# Designing a minibinder for a Fibrobacter DUF3791 protein

The target is a DUF3791 domain-containing protein from an unclassified Fibrobacter.

Target sequence: MCTAKELEFSVFVIHKLASAWGKTPAEVYAVLNDTKILDDYLIPCYDTLHTMGSEAVTAELTDFARERGVAV

Starting binder sequence: MEKFKEMLESFLEYLKKYDPDSYEKVKELAEEFLENIEDKSEEEIKEIFAEIYENISDRAKILFLLYVVDYFNSL

Modelled complex:
């Protein structure tokens, strides 16, 4: 389903979130997985997200996590 | 080498919990690797990682890549 570029983008974004949230990348993955943001947004919306700046993607994903109850 | 083993064990534990279908596909390969890691050449290790990678779901591939990158950044 996913291309190598789509997987690499998801890894890149997770590392950006790790820096922003003060968590390890594995902890960020767990948050995105548990909240379904990984499956519902990060993976399927590659076409839109990869055109955005990393700061904008980070801010949007942080907002999603907060809407789903994560203290970030 | 011990860090490789710890990384793979941690990845497999997470995979078993969050993607059991992928876990079932690769568990025997990973267990064989862990039992024989000292006997493996660098090229054999790369081949085993590639086989694991190709047999897991896309979401599991993201996790695997995170563990690999974290390992290399910890050197």
């Amino acid at each position: 389903m996913c291309t190598a570029k789509e997987l690499e983008f998801s890894v890149f974004v997770i590392h950006k979130l790790a820096s922003a949230w003060g968590k390890t990348p594995a902890e960020v993955y767990a948050v995105l997985n548990d909240t379904k943001i990984l499956d519902d947004y990060l993976i399927p919306c590659y076409d839109t997200l990869h055109t955005m700046g990393s700061e904008a993607v980070t801010a949007e994903l942080t907002d999603f996590a907060r809407e789903r109850g994560v203290a970030v | 080498m011990e860090k490789f083993k710890e990384m793979l064990e941690s990845f497999l534990e997470y995979l078993k919990k969050y993607d059991p279908d992928s876990y079932e596909k690769v568990k025997e390969l990973a267990e064989e690797f862990l039992e024989n890691i000292e006997d493996k050449s660098e090229e054999e290790i790369k081949e085993i990682f590639a086989e694991i990678y190709e047999n897991i779901s896309d979401r599991a591939k993201i996790l695997f890549l995170l563990y690999v990158v974290d390992y290399f950044n910890s050197l």

All structures and binding effects here are computed predictions, not laboratory measurements.

## Helix 4 and the surrounding scaffold

Does combining F4A, A50G and L66V in the binder sacrifice binding strength?

Result: No, predicted strength is preserved. Binder positions 4 and 50, in helices 1 and 3, make no lasting target contact before or after. In helix 4, Leu66 rests against the target's Val11, Ile14 and Tyr29. The shorter valine gives up Tyr29 and meets His15 and Pro25. Elsewhere, binder Tyr14 gains a hydrogen bond to target Asn33, Arg59 reaches target Leu38, and Tyr67 reaches target Ala26. These shifts bring no net gain, so the starting design remains the baseline, the best design so far.

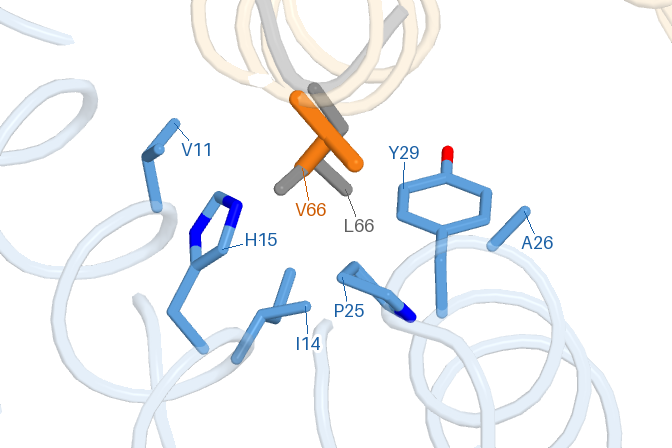
L66V with target Val11, Ile14, His15, Pro25, Ala26 and Tyr29, showing the old side chain in gray, the new one in orange and target residues in blue. Only one of the repeated predictions is pictured each time, with dashes for its possible hydrogen bonds; only those that persist from model to model count as bonds in the text.

Evaluate D58Y with K61F and L66F: better binder, worse binder, or equivalent?

Result: A far worse binder, by prediction, with no reliable docking arrangement. In the baseline, Asp58 hydrogen-bonds to the backbone of target Met1 and Cys2, and Lys61 lies against target Leu7. Three aromatic rings on helix 4 may crowd the interface, and tyrosine cannot reproduce aspartate's compact carboxylate. No single substitution can be blamed.

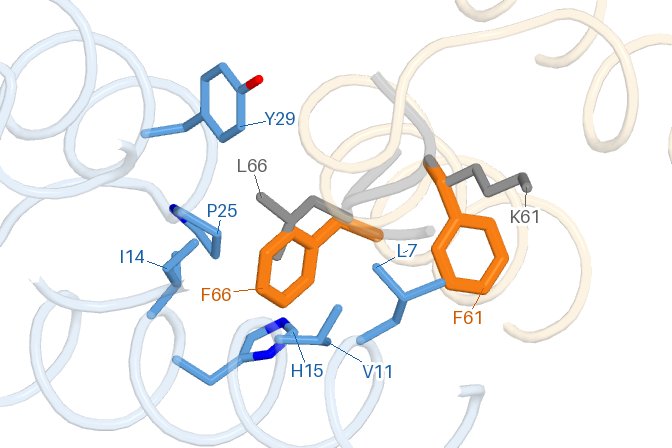
L66F and K61F, overlaid on the baseline's pose, with target Leu7, Val11, Ile14, His15, Pro25 and Tyr29.

Is the E38D design worse at binding than the baseline?

Result: No, they are predicted to be comparable. Binder residue 38 sits in a loop and makes no persistent target contact as either acid. Shortening it while keeping its charge seems to matter little, and Glu38 stays.

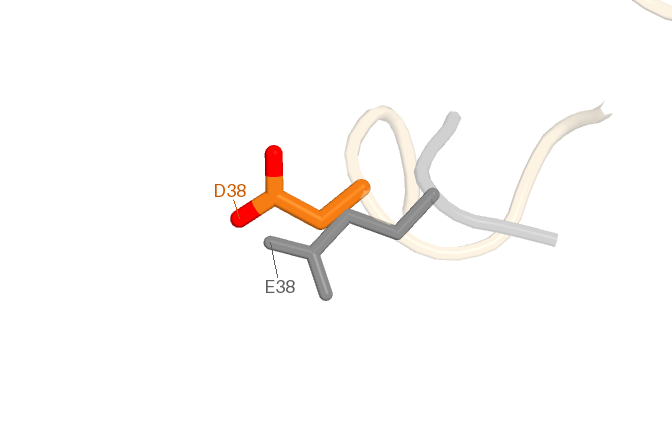
E38D, with no target residue near enough to be drawn.

Summarise the binding consequence of I62T, L66I and D70W together.

Result: Greatly reduced binding is predicted, and the model cannot place the binder with confidence. Ile62 of helix 4 ordinarily nestles among target Leu7, Ser10, Tyr29 and Ile43, so threonine brings a smaller, polar group to a largely hydrophobic site. Isoleucine alters the branching at position 66, and tryptophan adds bulk where Asp70 meets target Pro25. Any of these could contribute.

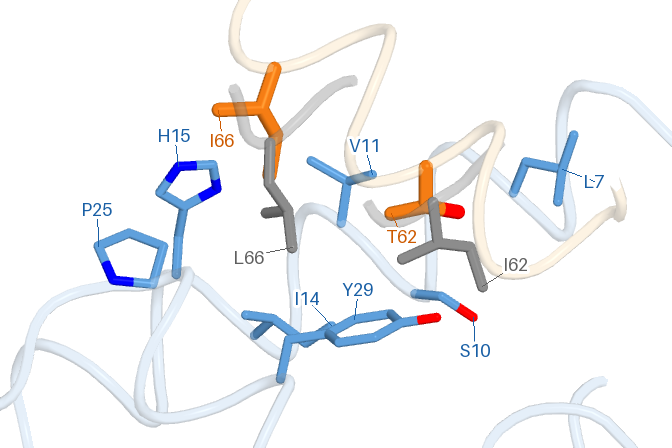
I62T and L66I, overlaid on the baseline's pose, with target Leu7, Ser10, Val11, Ile14, His15, Pro25 and Tyr29.

True or false: A50G alone would boost the binder's affinity for the target.

Result: False; predicted affinity stays level. Neither alanine nor glycine at this helix 3 position holds a target contact. Glycine tends to destabilise helices, but no penalty is evident here. The baseline keeps Ala50.

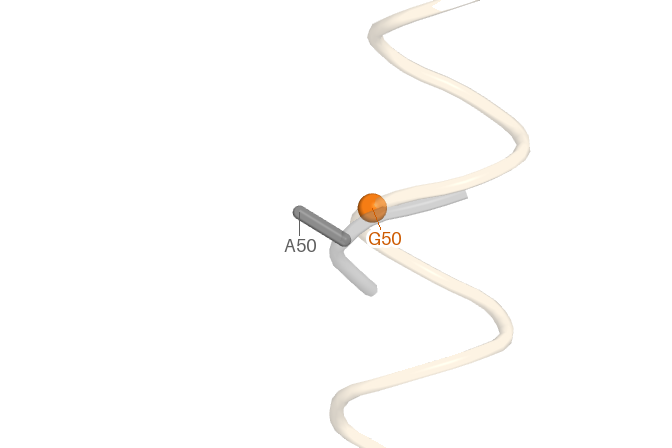
A50G, with no target residue within drawing range.

## Position 59 and the hydrophobic face

Is R59E harmful or helpful?

Result: Very harmful, according to the prediction, which yields no dependable complex. Arg59, in helix 4, forms a salt bridge with target Asp39, a hydrogen bond with Asn33 and a backbone-mediated hydrogen bond with Tyr29. Glutamate reverses the charge, probably turning attraction to Asp39 into repulsion. Because the substitution comes alone, it shows that this position matters.

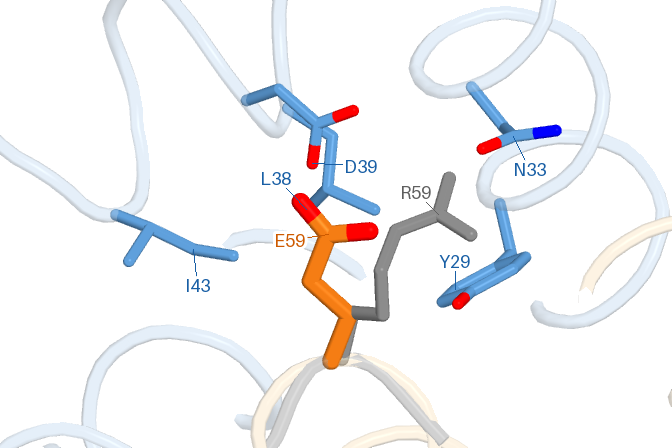
R59E, overlaid on the baseline's pose, with target Tyr29, Asn33, Leu38, Asp39 and Ile43.

Does the combination of Y18F, I62L and L65S sacrifice binding strength?

Result: Yes, much of the predicted strength is lost, and the binding mode becomes uncertain. Tyr18, in helix 1, only grazes target Asn33 and Asp34, and phenylalanine removes its hydroxyl. On helix 4, leucine reshapes the closely surrounded position 62, while serine takes away the nonpolar side chain with which Leu65 covers target Val11. Poorer hydrophobic packing is plausible, although the effects cannot be separated.

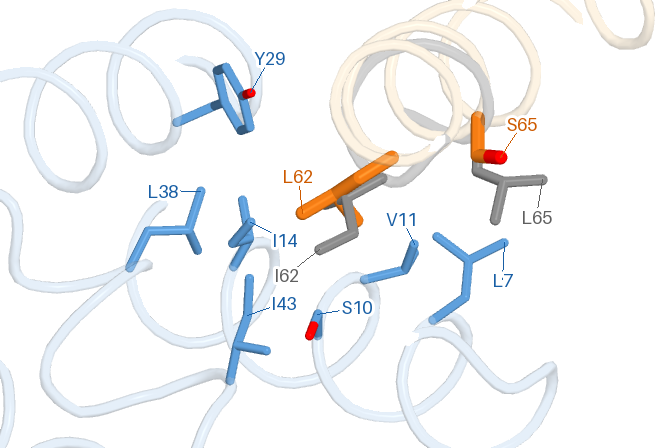
I62L and L65S with target Leu7, Ser10, Val11, Ile14, Tyr29, Leu38 and Ile43.

## Helix 1 beside the target's Ala30

Evaluate Y14N: better binder, worse binder, or equivalent?

Result: A far better binder, as modelled. Tyr14 of helix 1 leans on target Ala30, whereas the smaller asparagine has no lasting target contact. The gains appear elsewhere: binder Tyr18 now meets target Tyr29, and Arg59 meets target Leu38. One interpretation is that removing the ring lets neighbouring side chains settle closer, so a residue that touches the target is not necessarily helping. The Y14N design becomes the baseline.

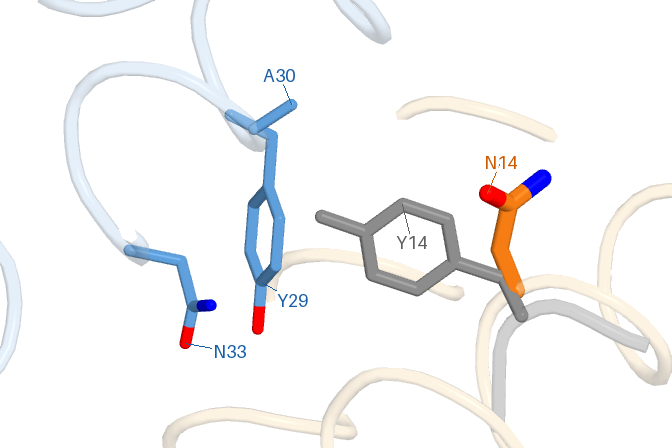
Y14N with target Tyr29, Ala30 and Asn33.

## Around the target's N-terminus and Tyr29

Is the D58A design worse at binding than this baseline?

Result: Yes, it is predicted to be worse. Binder Asp58 touches target Met1 and Cys2 and hydrogen-bonds to the Cys2 backbone. Alanine still touches Cys2 but loses both Met1 and the hydrogen bond. The carboxylate probably helps secure the target's N-terminus, which a methyl group cannot do. Asp58 is retained.

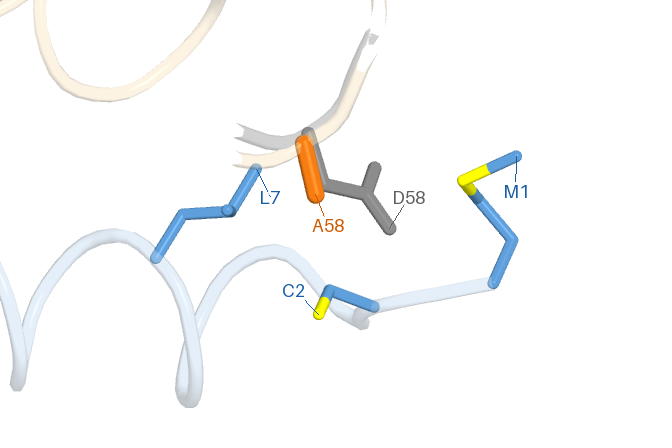
D58A with target Met1, Cys2 and Leu7.

Summarise the binding consequence of L63I.

Result: Sharply reduced binding is expected. Leucine and isoleucine at this helix 4 position both lie against target Tyr29, so the contacts do not explain the drop. Isoleucine branches closer to the backbone, which may suit the helix or the fit against the ring less well. Leu63 stays.

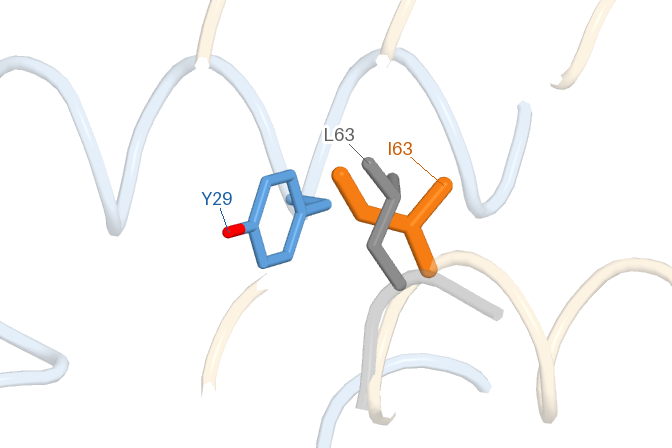
L63I with target Tyr29.

True or false: R59K would raise the binder's affinity.

Result: False; predicted affinity goes down. Lysine keeps the salt bridge to target Asp39, the hydrogen bonds to Tyr29 and Asn33 and the contact with Leu38, and it adds packing against Asp39 and Ile43. Nothing in those contacts accounts for the decline. Arginine's broader charged group may fit better in this particular design, and the baseline keeps it.

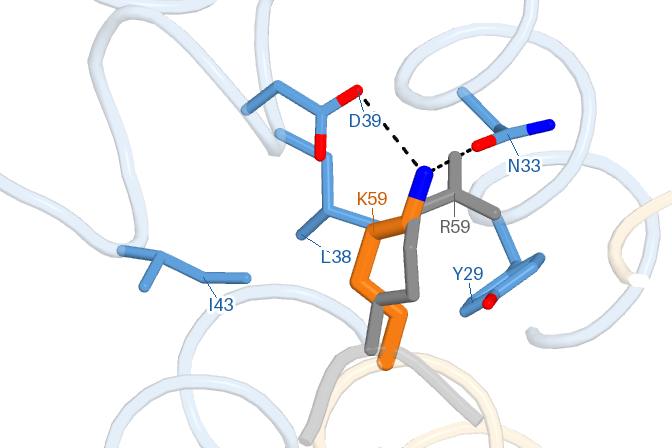
R59K with target Tyr29, Asn33, Leu38, Asp39 and Ile43.

Is L63Y harmful or helpful?

Result: Strongly harmful, apparently, as the prediction no longer settles on a trustworthy binding mode. Tyrosine may be too large for the space that binder Leu63 fills beside target Tyr29. Taken with L63I, this suggests that the site needs leucine's shape as well as its hydrophobicity.

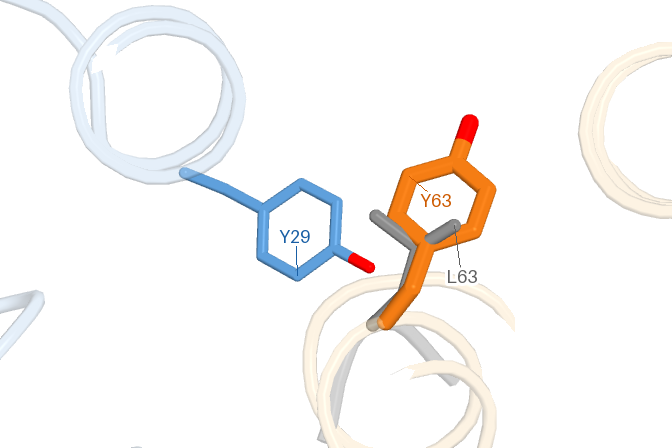
L63Y with target Tyr29.

## Along helix 4 and across to helix 1

Does L66V on its own sacrifice binding strength?

Result: No, predicted strength improves. Binder Leu66 contacts target Val11, Ile14 and Tyr29, while valine contacts Ile14 and Pro25. Binder Asp70 also gains a hydrogen bond to target His15 and a contact with Pro25. The shorter side chain may let this end of helix 4 seat more closely. L66V brought no gain alongside F4A and A50G, when Tyr14 was still present, so its benefit seems to depend on context. It joins Y14N in the baseline.

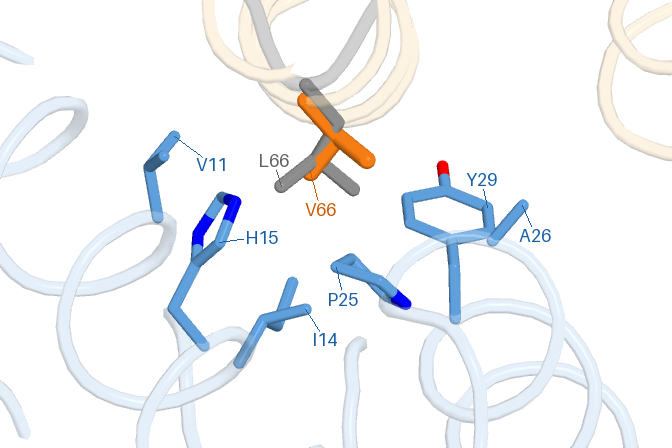
L66V with target Val11, Ile14, His15, Pro25, Ala26 and Tyr29.

Evaluate D58M with R59V and L65N: better binder, worse binder, or equivalent?

Result: A much worse binder, by computation. Met58 touches target Cys2 without aspartate's hydrogen bond. Val59 only brushes target Tyr29, Leu38, Asp39 and Ile43, losing the salt bridge and hydrogen bonds. Asn65 still meets target Val11, but offers it a polar amide. Binder Val69 also loses target His15, while Tyr18 picks up target Asp34. The missing polar bonds are a likely cause, consistent with D58A and R59E, but this design cannot apportion the loss.

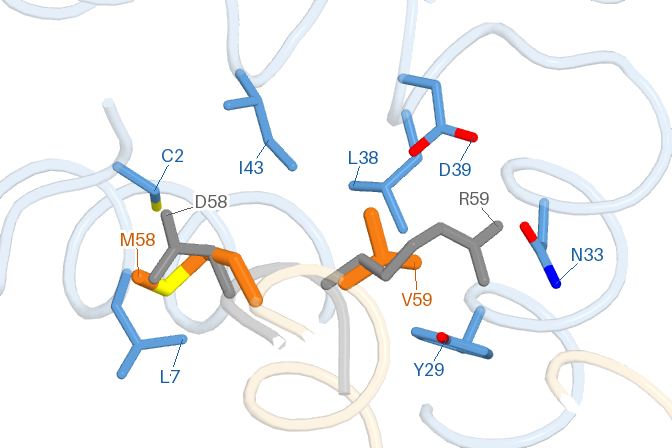
R59V and D58M with target Cys2, Leu7, Tyr29, Asn33, Leu38, Asp39 and Ile43.

Is the design with Y18Q, I37V and R59K worse at binding than the baseline?

Result: No, it is predicted to be better. Binder Tyr18 lies against target Tyr29, Ala30 and Asn33. Glutamine keeps the first two contacts and forms hydrogen bonds with Asn33, including one involving backbone, a good use of an amide beside another amide. Loop position 37 stays clear of the target. Lys59 preserves arginine's salt bridge and hydrogen bonds and adds target Ile43, while binder Asp70 loses target Pro25.

Since R59K alone lowered predicted binding earlier, Gln18 is a tempting explanation. However, it is never tested alone, and the baseline has since acquired Val66. All three substitutions are carried forward.

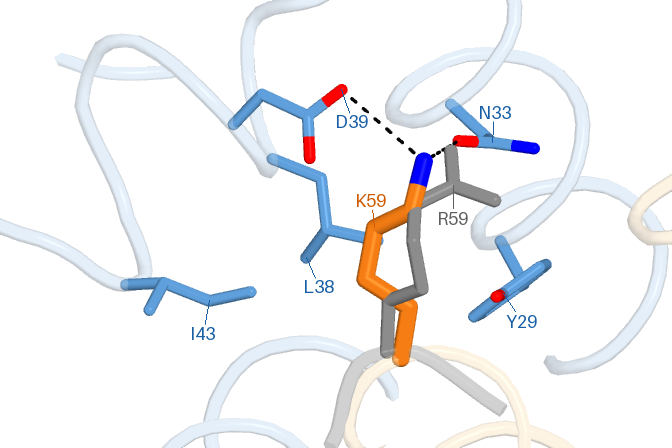
R59K with target Tyr29, Asn33, Leu38, Asp39 and Ile43.

Summarise the binding consequence of V69T.

Result: Essentially unaltered binding is predicted. Valine and threonine have similar shapes, and both rest against target His15 from helix 4. This site appears to tolerate a hydroxyl without rewarding it, so Val69 stays.

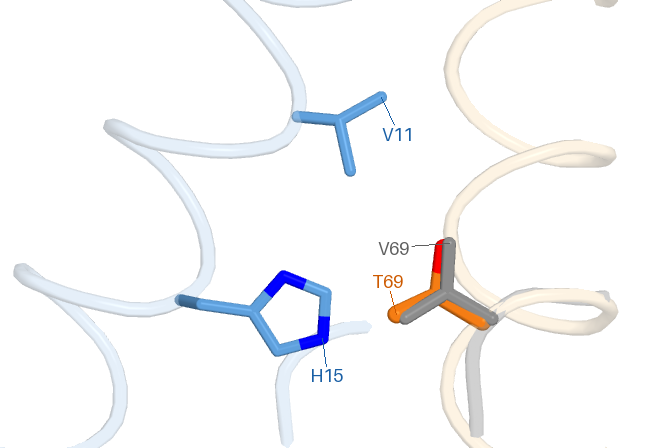
V69T with target Val11 and His15.

## The whole interface

The best design carries Y14N, Y18Q, I37V, R59K and L66V. It is predicted to bind far better than the starting design, with a confidently modelled interface.

Final binder sequence: MEKFKEMLESFLENLKKQDPDSYEKVKELAEEFLENVEDKSEEEIKEIFAEIYENISDKAKILFLVYVVDYFNSL

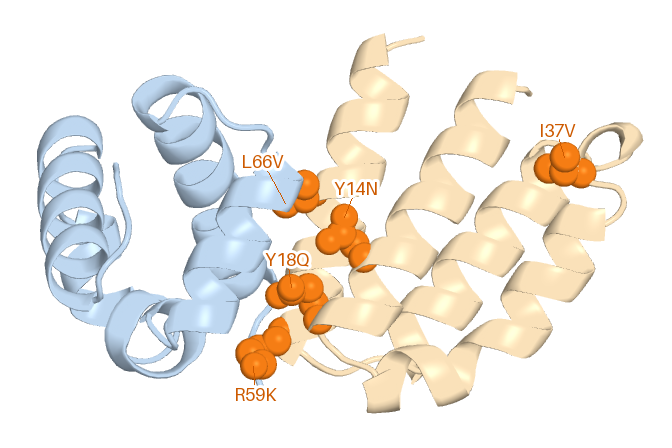
The final complex, with the target in pale blue, the binder in pale orange and side chains that differ from the start as orange spheres.

The predictions favor a binder whose helix 4 presents closely fitted aliphatic side chains. Ile62 sits among target Leu7, Ser10, Tyr29 and Ile43, Leu63 against Tyr29, Leu65 against Val11, and Val66 against Val11, Ile14 and Pro25. Position 63 prefers leucine to both isoleucine and tyrosine. The case for Ile62 and Leu65 is less direct, because they change only in combinations.

Around this core, the predictions favor well-placed polar groups: aspartate at binder position 58 for the target's Cys2 backbone, a long, positively charged side chain at 59 for Asp39, and Asp70 for His15. Whether arginine or lysine serves better at 59 may depend on the rest of the design. Binder Lys61 and Tyr67 add contacts with target Leu7 and Ala26, and position 69 accepts valine or threonine. On helix 1, asparagine is strongly favored over tyrosine at 14, and the best design has glutamine at 18 bonding to target Asn33.

The predictions argue against a negative charge at 59, removing the carboxylate at 58, and combinations that put bulky rings or small polar residues on the hydrophobic face. E38D and A50G, away from the interface, offer no predicted advantage.